# Edits to a minibinder against a Sphingomonas glycosyltransferase

The target is a glycosyltransferase family 9 protein from Sphingomonas.

Target sequence: MSEIIIAPFSHNALRDWPAGQFKALTELLLRQISLHMSIAVVGTRSQRIAAAEIVRPFPVRRVSNACGLPWETVLHKLRGAACVIGNNSGITHVSSYFGVPTVCVFGGSHQRTEWGALGPTTVILSRVIGCSPCQLNHIRDCPYNAACLHEIEPGEVASAALRVMGRSDQHENAADRQKTGSLEKTVAQC

Starting binder sequence: SFEKFEKFFKSLMKDGGFSDKVKKKLEKVFEKAKKKHESGKLSEKELQKFAAKILAIVWFSDDYN

Predicted structure:
């Protein structure tokens, strides 16, 4: 069944988009996705309480706390997801590799790398502010409490998620459009 | 394809912030996949299994514990 996976945790708080932002994202998504779609927050057992902050305001039939599931179950969820939304973490890297539509919220502490080369169904959202790239590795060293990451708006993430889910279909159509799209592009530039 | 897997792995290693111990585990898995590719014996199904093994190492190495 169609499920959006939210992977809000990483090994580094500098890379963690705040729980309040994931909560706002979830609210916006629920307003815009099909009633047959659901949202699951994944994490380890120790992260279950932190994930509850994100999921608590929403109906359990629409948004579930999937923290603490067996690894094999998590892997199956990721492979079958309609979209994976998360921080800069191994989960978002691997979901992108699996060809799952992926949105990565990427802080400004480090430069983006070759994430875009993973395909048209992956979107990296970031903000660069005056201290970027600071290359800090610990949140306690950041005088701005990761403002570059915090300033990424839930509406932008929701819009990106909807686009990459549609873009998977449009990618197949864009291959056909690539034959005709060259004509449109040429005309537009002439 | 192995080229896509290699790009994914290089991106992960550059961005991941892993300890040297975790990096060595990940590199071992990558080298096994690379050797199988060079021998012409790496199927797409096997490549997906290598990707899943990499994810498992990352999952259990994160601050999740």
């Amino acid at each position: 069944m169609s499920e959006i996976i939210i992977a809000p945790f990483s090994h580094n708080a500098l890379r963690d988009w705040p729980a309040g932002q994931f909560k706002a994202l979830t609210e916006l998504l629920l307003r815009q996705i099909s009633l047959h779609m659901s949202i699951a927050v994944v994490g380890t057992r120790s992260q279950r309480i932190a994930a509850a902050e994100i999921v608590r305001p929403f109906p359990v039939r629409r948004v579930s706390n999937a923290c603490g599931l067996p690894w094999e179950t998590v892997l199956h969820k990721l492979r079958g997801a309609a979209c994976v939304i998360g921080n800069n973490s191994g989960i978002t890297h691997v979901s992108s590799y699996f060809g799952v539509p992926t949105v990565c919220v990427f802080g400004g502490s480090h430069q983006r790398t070759e994430w875009g080369a993973l395909g048209p169904t992956t979107v990296i959202l970031s903000r660069v502010i005056g201290c970027s790239p600071c290359q800090l590795n610990h949140i306690r060293d950041c005088p701005y409490n990761a403002a570059c990451l915090h300033e990424i708006e839930p509406g932008e993430v929701a819009s990106a998620a909807l686009r990459v889910m549609g873009r998977s279909d449009q990618h197949e159509n864009a291959a056909d459009r690539q034959k005709t799209g060259s004509l449109e592009k040429t005309v537009a530039q002439c | 394809s192995f080229e896509k897997f290699e790009k994914f792995f290089k991106s992960l290693m550059k961005d991941g912030g892993f300890s040297d111990k975790v990096k060595k585990k990940l590199e071992k898995v990558f080298e096994k996949a690379k050797k199988k590719h060079e021998s012409g014996k790496l199927s797409e199904k096997e490549l997906q299994k290598f990707a899943a093994k990499i994810l498992a190492i990352v999952w259990f190495s994160d601050d999740y514990n």

All structures here are models, and every effect on binding is predicted rather than measured.

## 1. Y64Q

The Y64Q variant's predicted affinity, compared with that of the starting design, is about the same. Binder loop residue Tyr64 only grazes target Gln47, so little appears to be lost when glutamine finds no steady partner. The starting design remains the incumbent.

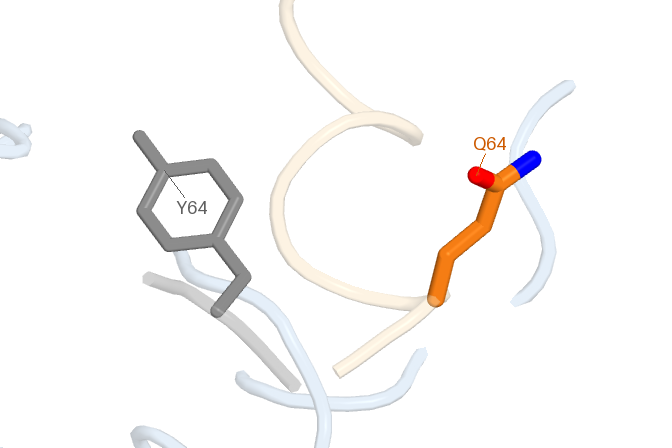
Y64Q, with the old binder laid onto the new pose, the old side chain gray and the new one orange; target residues, blue elsewhere, are too distant to draw. Only one of the repeated predictions is pictured each time, with dashes for its possible hydrogen bonds; the text follows the consensus of the predictions, so the two can differ.

## 2. L12H

Predicted binding by the L12H variant trails far behind that of the incumbent. Leu12, in binder helix 1, rests against target His93, whereas histidine leaves the binder without a reliable pose. The site probably needs a nonpolar side chain, and leucine stays.

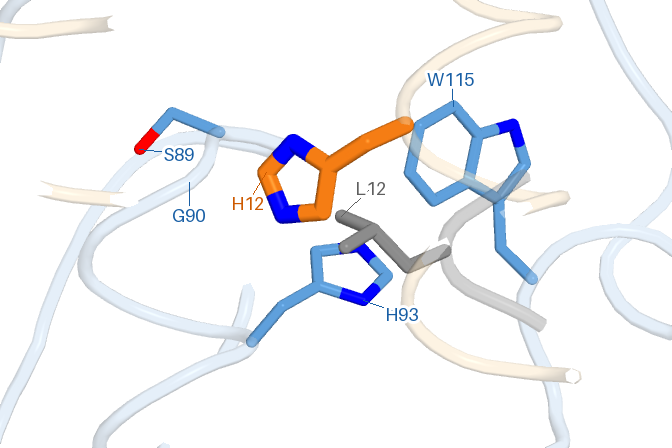
L12H beside target Ser89, Gly90, His93 and Trp115.

## 3. F5Q

The F5Q variant's modeled grip on the target is far looser than before. Phe5, in binder helix 1, lies against target Tyr97, and with glutamine the binder cannot be placed with confidence. A flexible amide seems a poor substitute for ring-to-ring packing, and the edit is dropped.

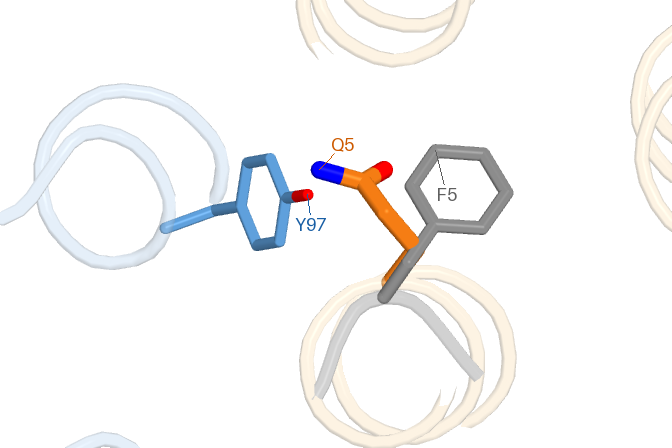
F5Q beside target Tyr97, with the variant laid onto the earlier pose.

## 4. A56Q

For A56Q, the predicted outcome is a gain of affinity. Both residues at this site in binder helix 3 contact target Trp71, but the longer glutamine may cover more of the indole. Among other shifts, binder Ser61 gains a hydrogen bond to target His11, while the backbone of binder Gln48 loses one to target Arg79. This variant becomes the incumbent.

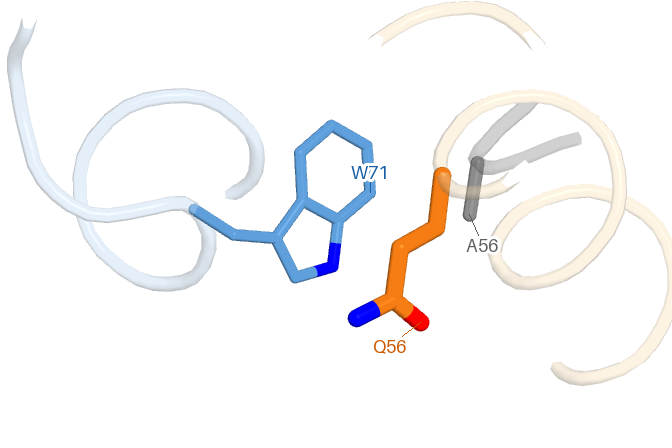
A56Q next to target Trp71.

## 5. L12F

The computed effect of L12F on binding is favorable. Like leucine, binder Phe12 meets target Gly90 and His93. Its ring plausibly fills the space better while staying nonpolar, unlike histidine. The backbone of binder Gly16 gains a hydrogen bond to target His11 as binder Ser61 loses its own. The edit is carried forward.

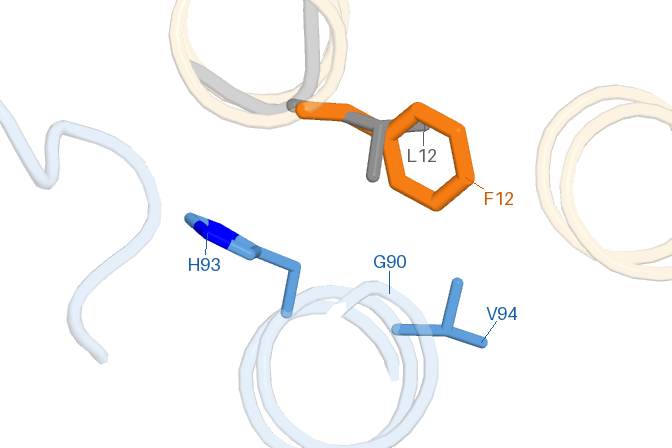
L12F with target Gly90, His93 and Val94.

## 6. L55F

The L55F variant's expected affinity, compared with the incumbent's, is far lower. Leu55, in binder helix 3, nestles among target Trp71, Gly90, Ile91 and Val94. Phenylalanine leaves Gly90 and reaches target Val74, Leu75 and Leu78, but binder Ala52 loses target Leu75, and binder Tyr64 loses contacts with target Thr44 and Gln47. The ring may be too bulky to let its neighbors settle. Leucine stays.

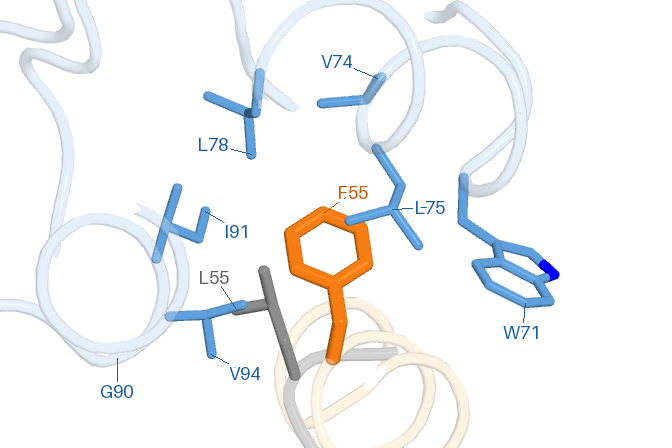
L55F among target Trp71, Val74, Leu75, Leu78, Gly90, Ile91 and Val94.

## 7. G17D, Q48F, F60N and D63E

With G17D, Q48F, F60N and D63E, modeled binding falls far short of the incumbent's. In binder helix 3, Phe48 touches target Arg79 but cannot keep glutamine's hydrogen bond to it, and Asn60 largely gives up phenylalanine's packing against target Trp71. Both loop positions, 17 and 63, still only brush target His11. Either helix edit could explain the decline, and all four edits are discarded.

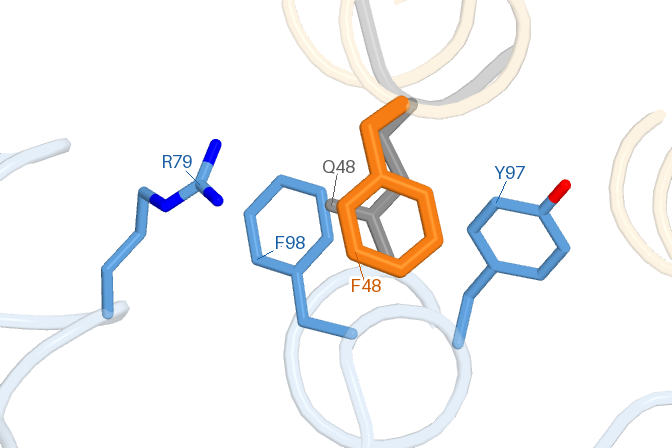
Q48F with target Arg79, Tyr97 and Phe98.

## 8. S11N, K32R, L47A and D63E

With S11N, K32R, L47A and D63E, the predicted grip is tighter than before. In binder helix 1, Ser11 hardly reaches the target, whereas Asn11 hydrogen-bonds to the backbone of target Glu114 and Trp115 and leans on the latter. Binder positions 32 (helix 2), 47 (helix 3) and 63 (loop) make little or no contact either way. The new bonds offer a plausible explanation, but no edit is tested alone. All four enter the incumbent.

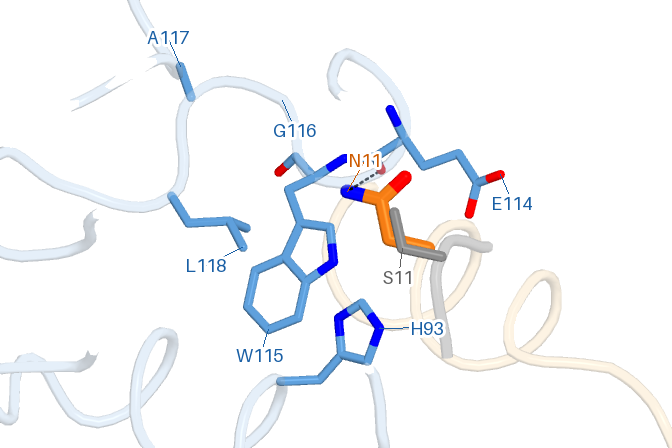
S11N beside target His93 and the stretch from Glu114 to Leu118.

## 9. K4L

For K4L, the prediction is essentially no change in affinity. Lys4, in binder helix 1, lies against target Tyr97, while leucine only skims target Tyr97 and Ala117. The lysine contact apparently contributes little, and the incumbent stands.

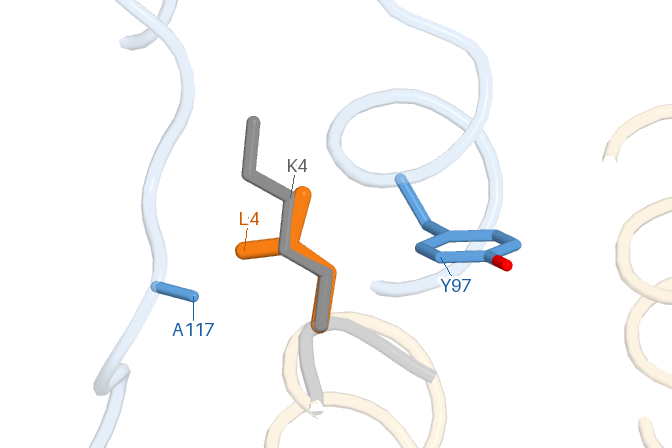
K4L near target Tyr97 and Ala117.

## 10. F5Y, F8D, K49H and L55F

The joint effect of F5Y, F8D, K49H and L55F on binding is predicted to be strongly unfavorable. No dependable pose emerges, so the new contacts are unknown. In the incumbent, binder Phe5 and Phe8 both contact target Tyr97, while binder Lys49 just grazes target Arg79. L55F is already damaging alone, and a charge replacing the Phe8 ring may add to the harm. None of the edits is kept.

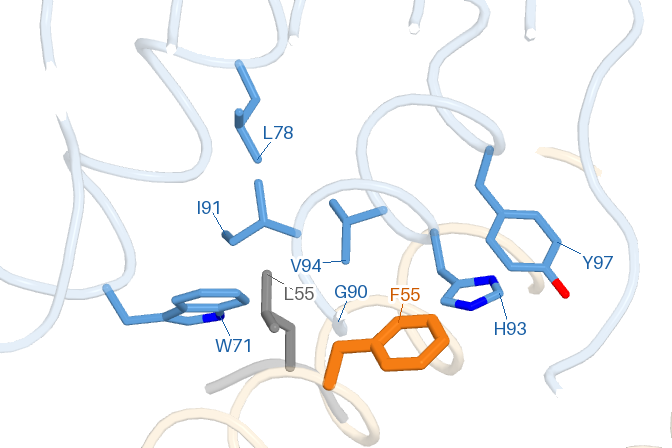
L55F amid target residues including Trp71, Leu78, Ile91 and Val94.

## 11. G17Q

The G17Q variant's computed affinity is about the same as the incumbent's. Binder loop residue Gly17 scarcely meets target His11, while glutamine forms a hydrogen bond to target Asn137. Losses elsewhere may offset it: binder Trp59 leaves target Val42, and the backbone of binder Tyr64 no longer bonds to target Gln47. Glycine stays.

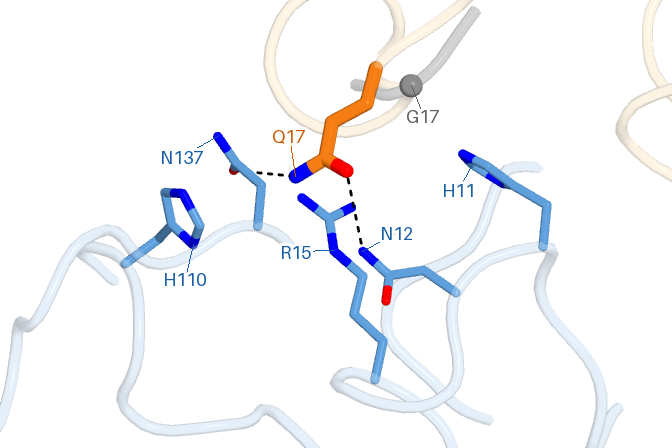
G17Q with target His11, Asn12, Arg15, His110 and Asn137.

## 12. F8S

Binding by the F8S variant is predicted to trail the incumbent's by a wide margin. Phe8, in binder helix 1, covers target His93, Val94 and Tyr97, but the small, polar serine makes only glancing contacts. The pose shifts, and binder Asp15 and Gly16 lose their backbone hydrogen bonds to target Arg15 and His11. Phe8 appears to anchor the helix and is retained.

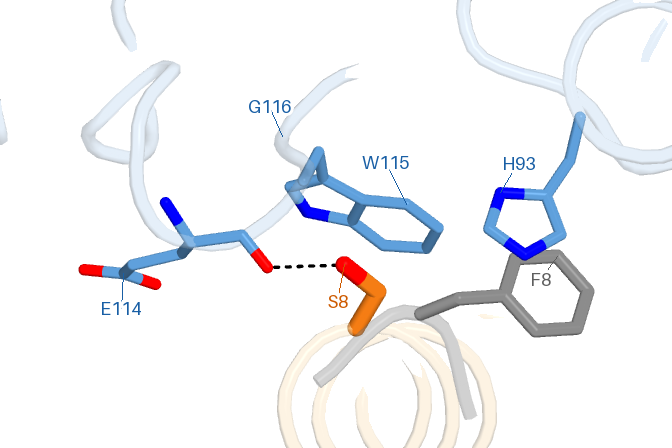
F8S near target His93, Glu114, Trp115 and Gly116, with the old binder laid onto the new pose.

## 13. A47S

The A47S variant's modeled grip is about as tight as before. At this site in binder helix 3, alanine and serine alike only brush target Tyr97, so the added hydroxyl seems to offer little. Alanine stays.

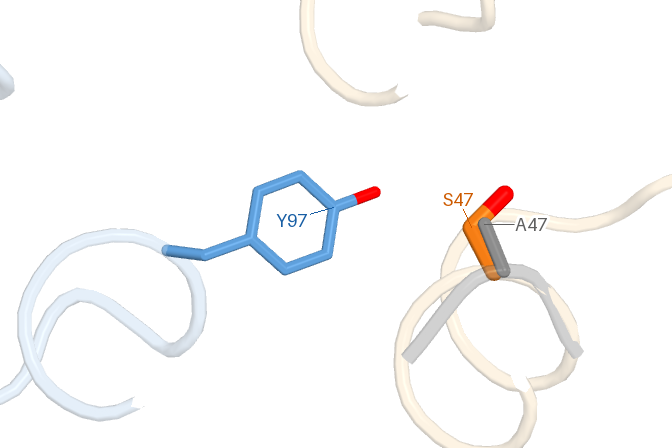
A47S near target Tyr97.

## 14. F12Y, G17A, Q48N and L55Q

For F12Y, G17A, Q48N and L55Q, the predicted outcome is a large loss of affinity. The pose shifts, moving binder Tyr12 onto target Trp115, while binder Ala17 remains peripheral. Binder Asn48 hydrogen-bonds to target Tyr97 instead of Arg79, and binder Gln55 lacks leucine's contacts with target Trp71 and Ile91. Binder Phe5 and Phe8 both lose target Tyr97. Added polarity at hydrophobic sites is a likely cause, though the edits cannot be separated. All are discarded.

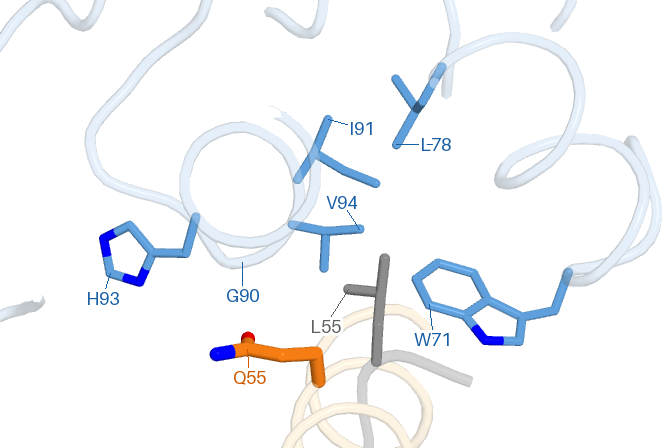
L55Q among target Trp71, Leu78, Gly90, Ile91, His93 and Val94.

## 15. Q56V

The expected effect of Q56V on binding is unfavorable. Binder residue 56 still meets target Trp71, so its contacts alone do not explain the result. Short, branched valine may, like alanine, cover the indole less well. Glutamine stays.

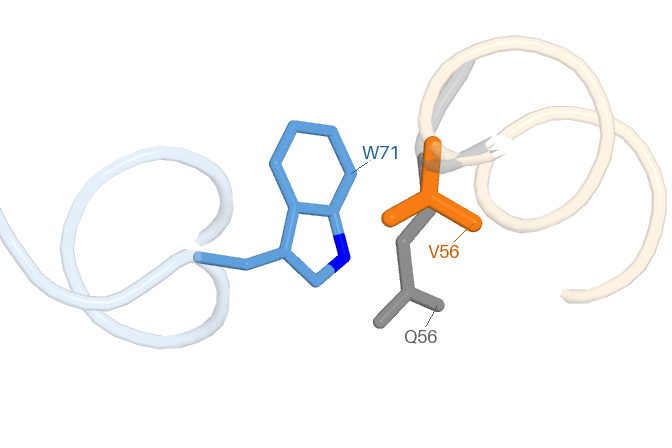
Q56V next to target Trp71.

## 16. G17S, F18L, Q56R and E63F

With G17S, F18L, Q56R and E63F, predicted affinity is lower than the incumbent's. In the binder loops, Ser17 and Phe63 gain packing against target His11 and Thr44, respectively, while Leu18 stays marginal. Binder Arg56 keeps the contact with target Trp71. However, binder Asp15 and Gly16 lose their backbone hydrogen bonds to the target, which may outweigh the gains. No single edit can be blamed, and the incumbent stands.

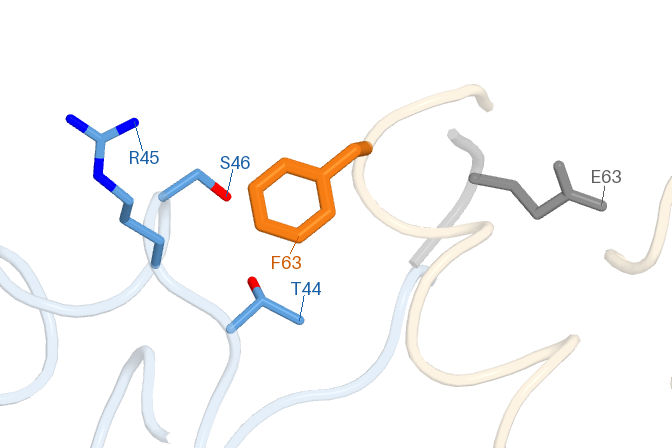
E63F near target Thr44, Arg45 and Ser46, with the old binder laid onto the new pose.

## The final design and what the predictions favor

The best design is variant 8, which carries S11N, L12F, K32R, L47A, A56Q and D63E. It is predicted to bind far better than the starting design, with a confidently modeled interface.

Final binder sequence: SFEKFEKFFKNFMKDGGFSDKVKKKLEKVFERAKKKHESGKLSEKEAQKFAAKILQIVWFSDEYN

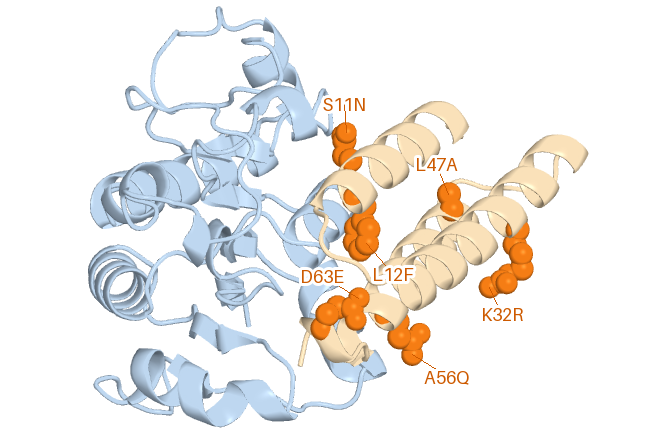
The final complex, with the target pale blue, the binder pale orange and the side chains that differ from the start as orange spheres.

The predictions favor a hydrophobic core built from two binder helices. Helix 1 places Phe5, Phe8 and Phe12 over the target patch formed by Gly90, His93, Val94 and Tyr97. Helix 3 sets Leu55, Trp59 and Phe60 around target Trp71, although Trp59 is untested and Phe60 is edited only in combination. At binder position 56, glutamine is preferred to alanine or valine.

Around this core, the favored design makes polar contacts from binder to target: Asn11 to the backbone of Glu114 and Trp115, Asp15 to Arg15, the Gly16 backbone to His11, and Gln48 to Arg79. Binder positions 4, 17, 47 and 64 tolerate the single edits tried, without predicted gain.

The predictions argue against polar replacements at binder positions 5, 8 and 12, a bulky ring at 55, and new contacts that come at the cost of the backbone hydrogen bonds at 15 and 16.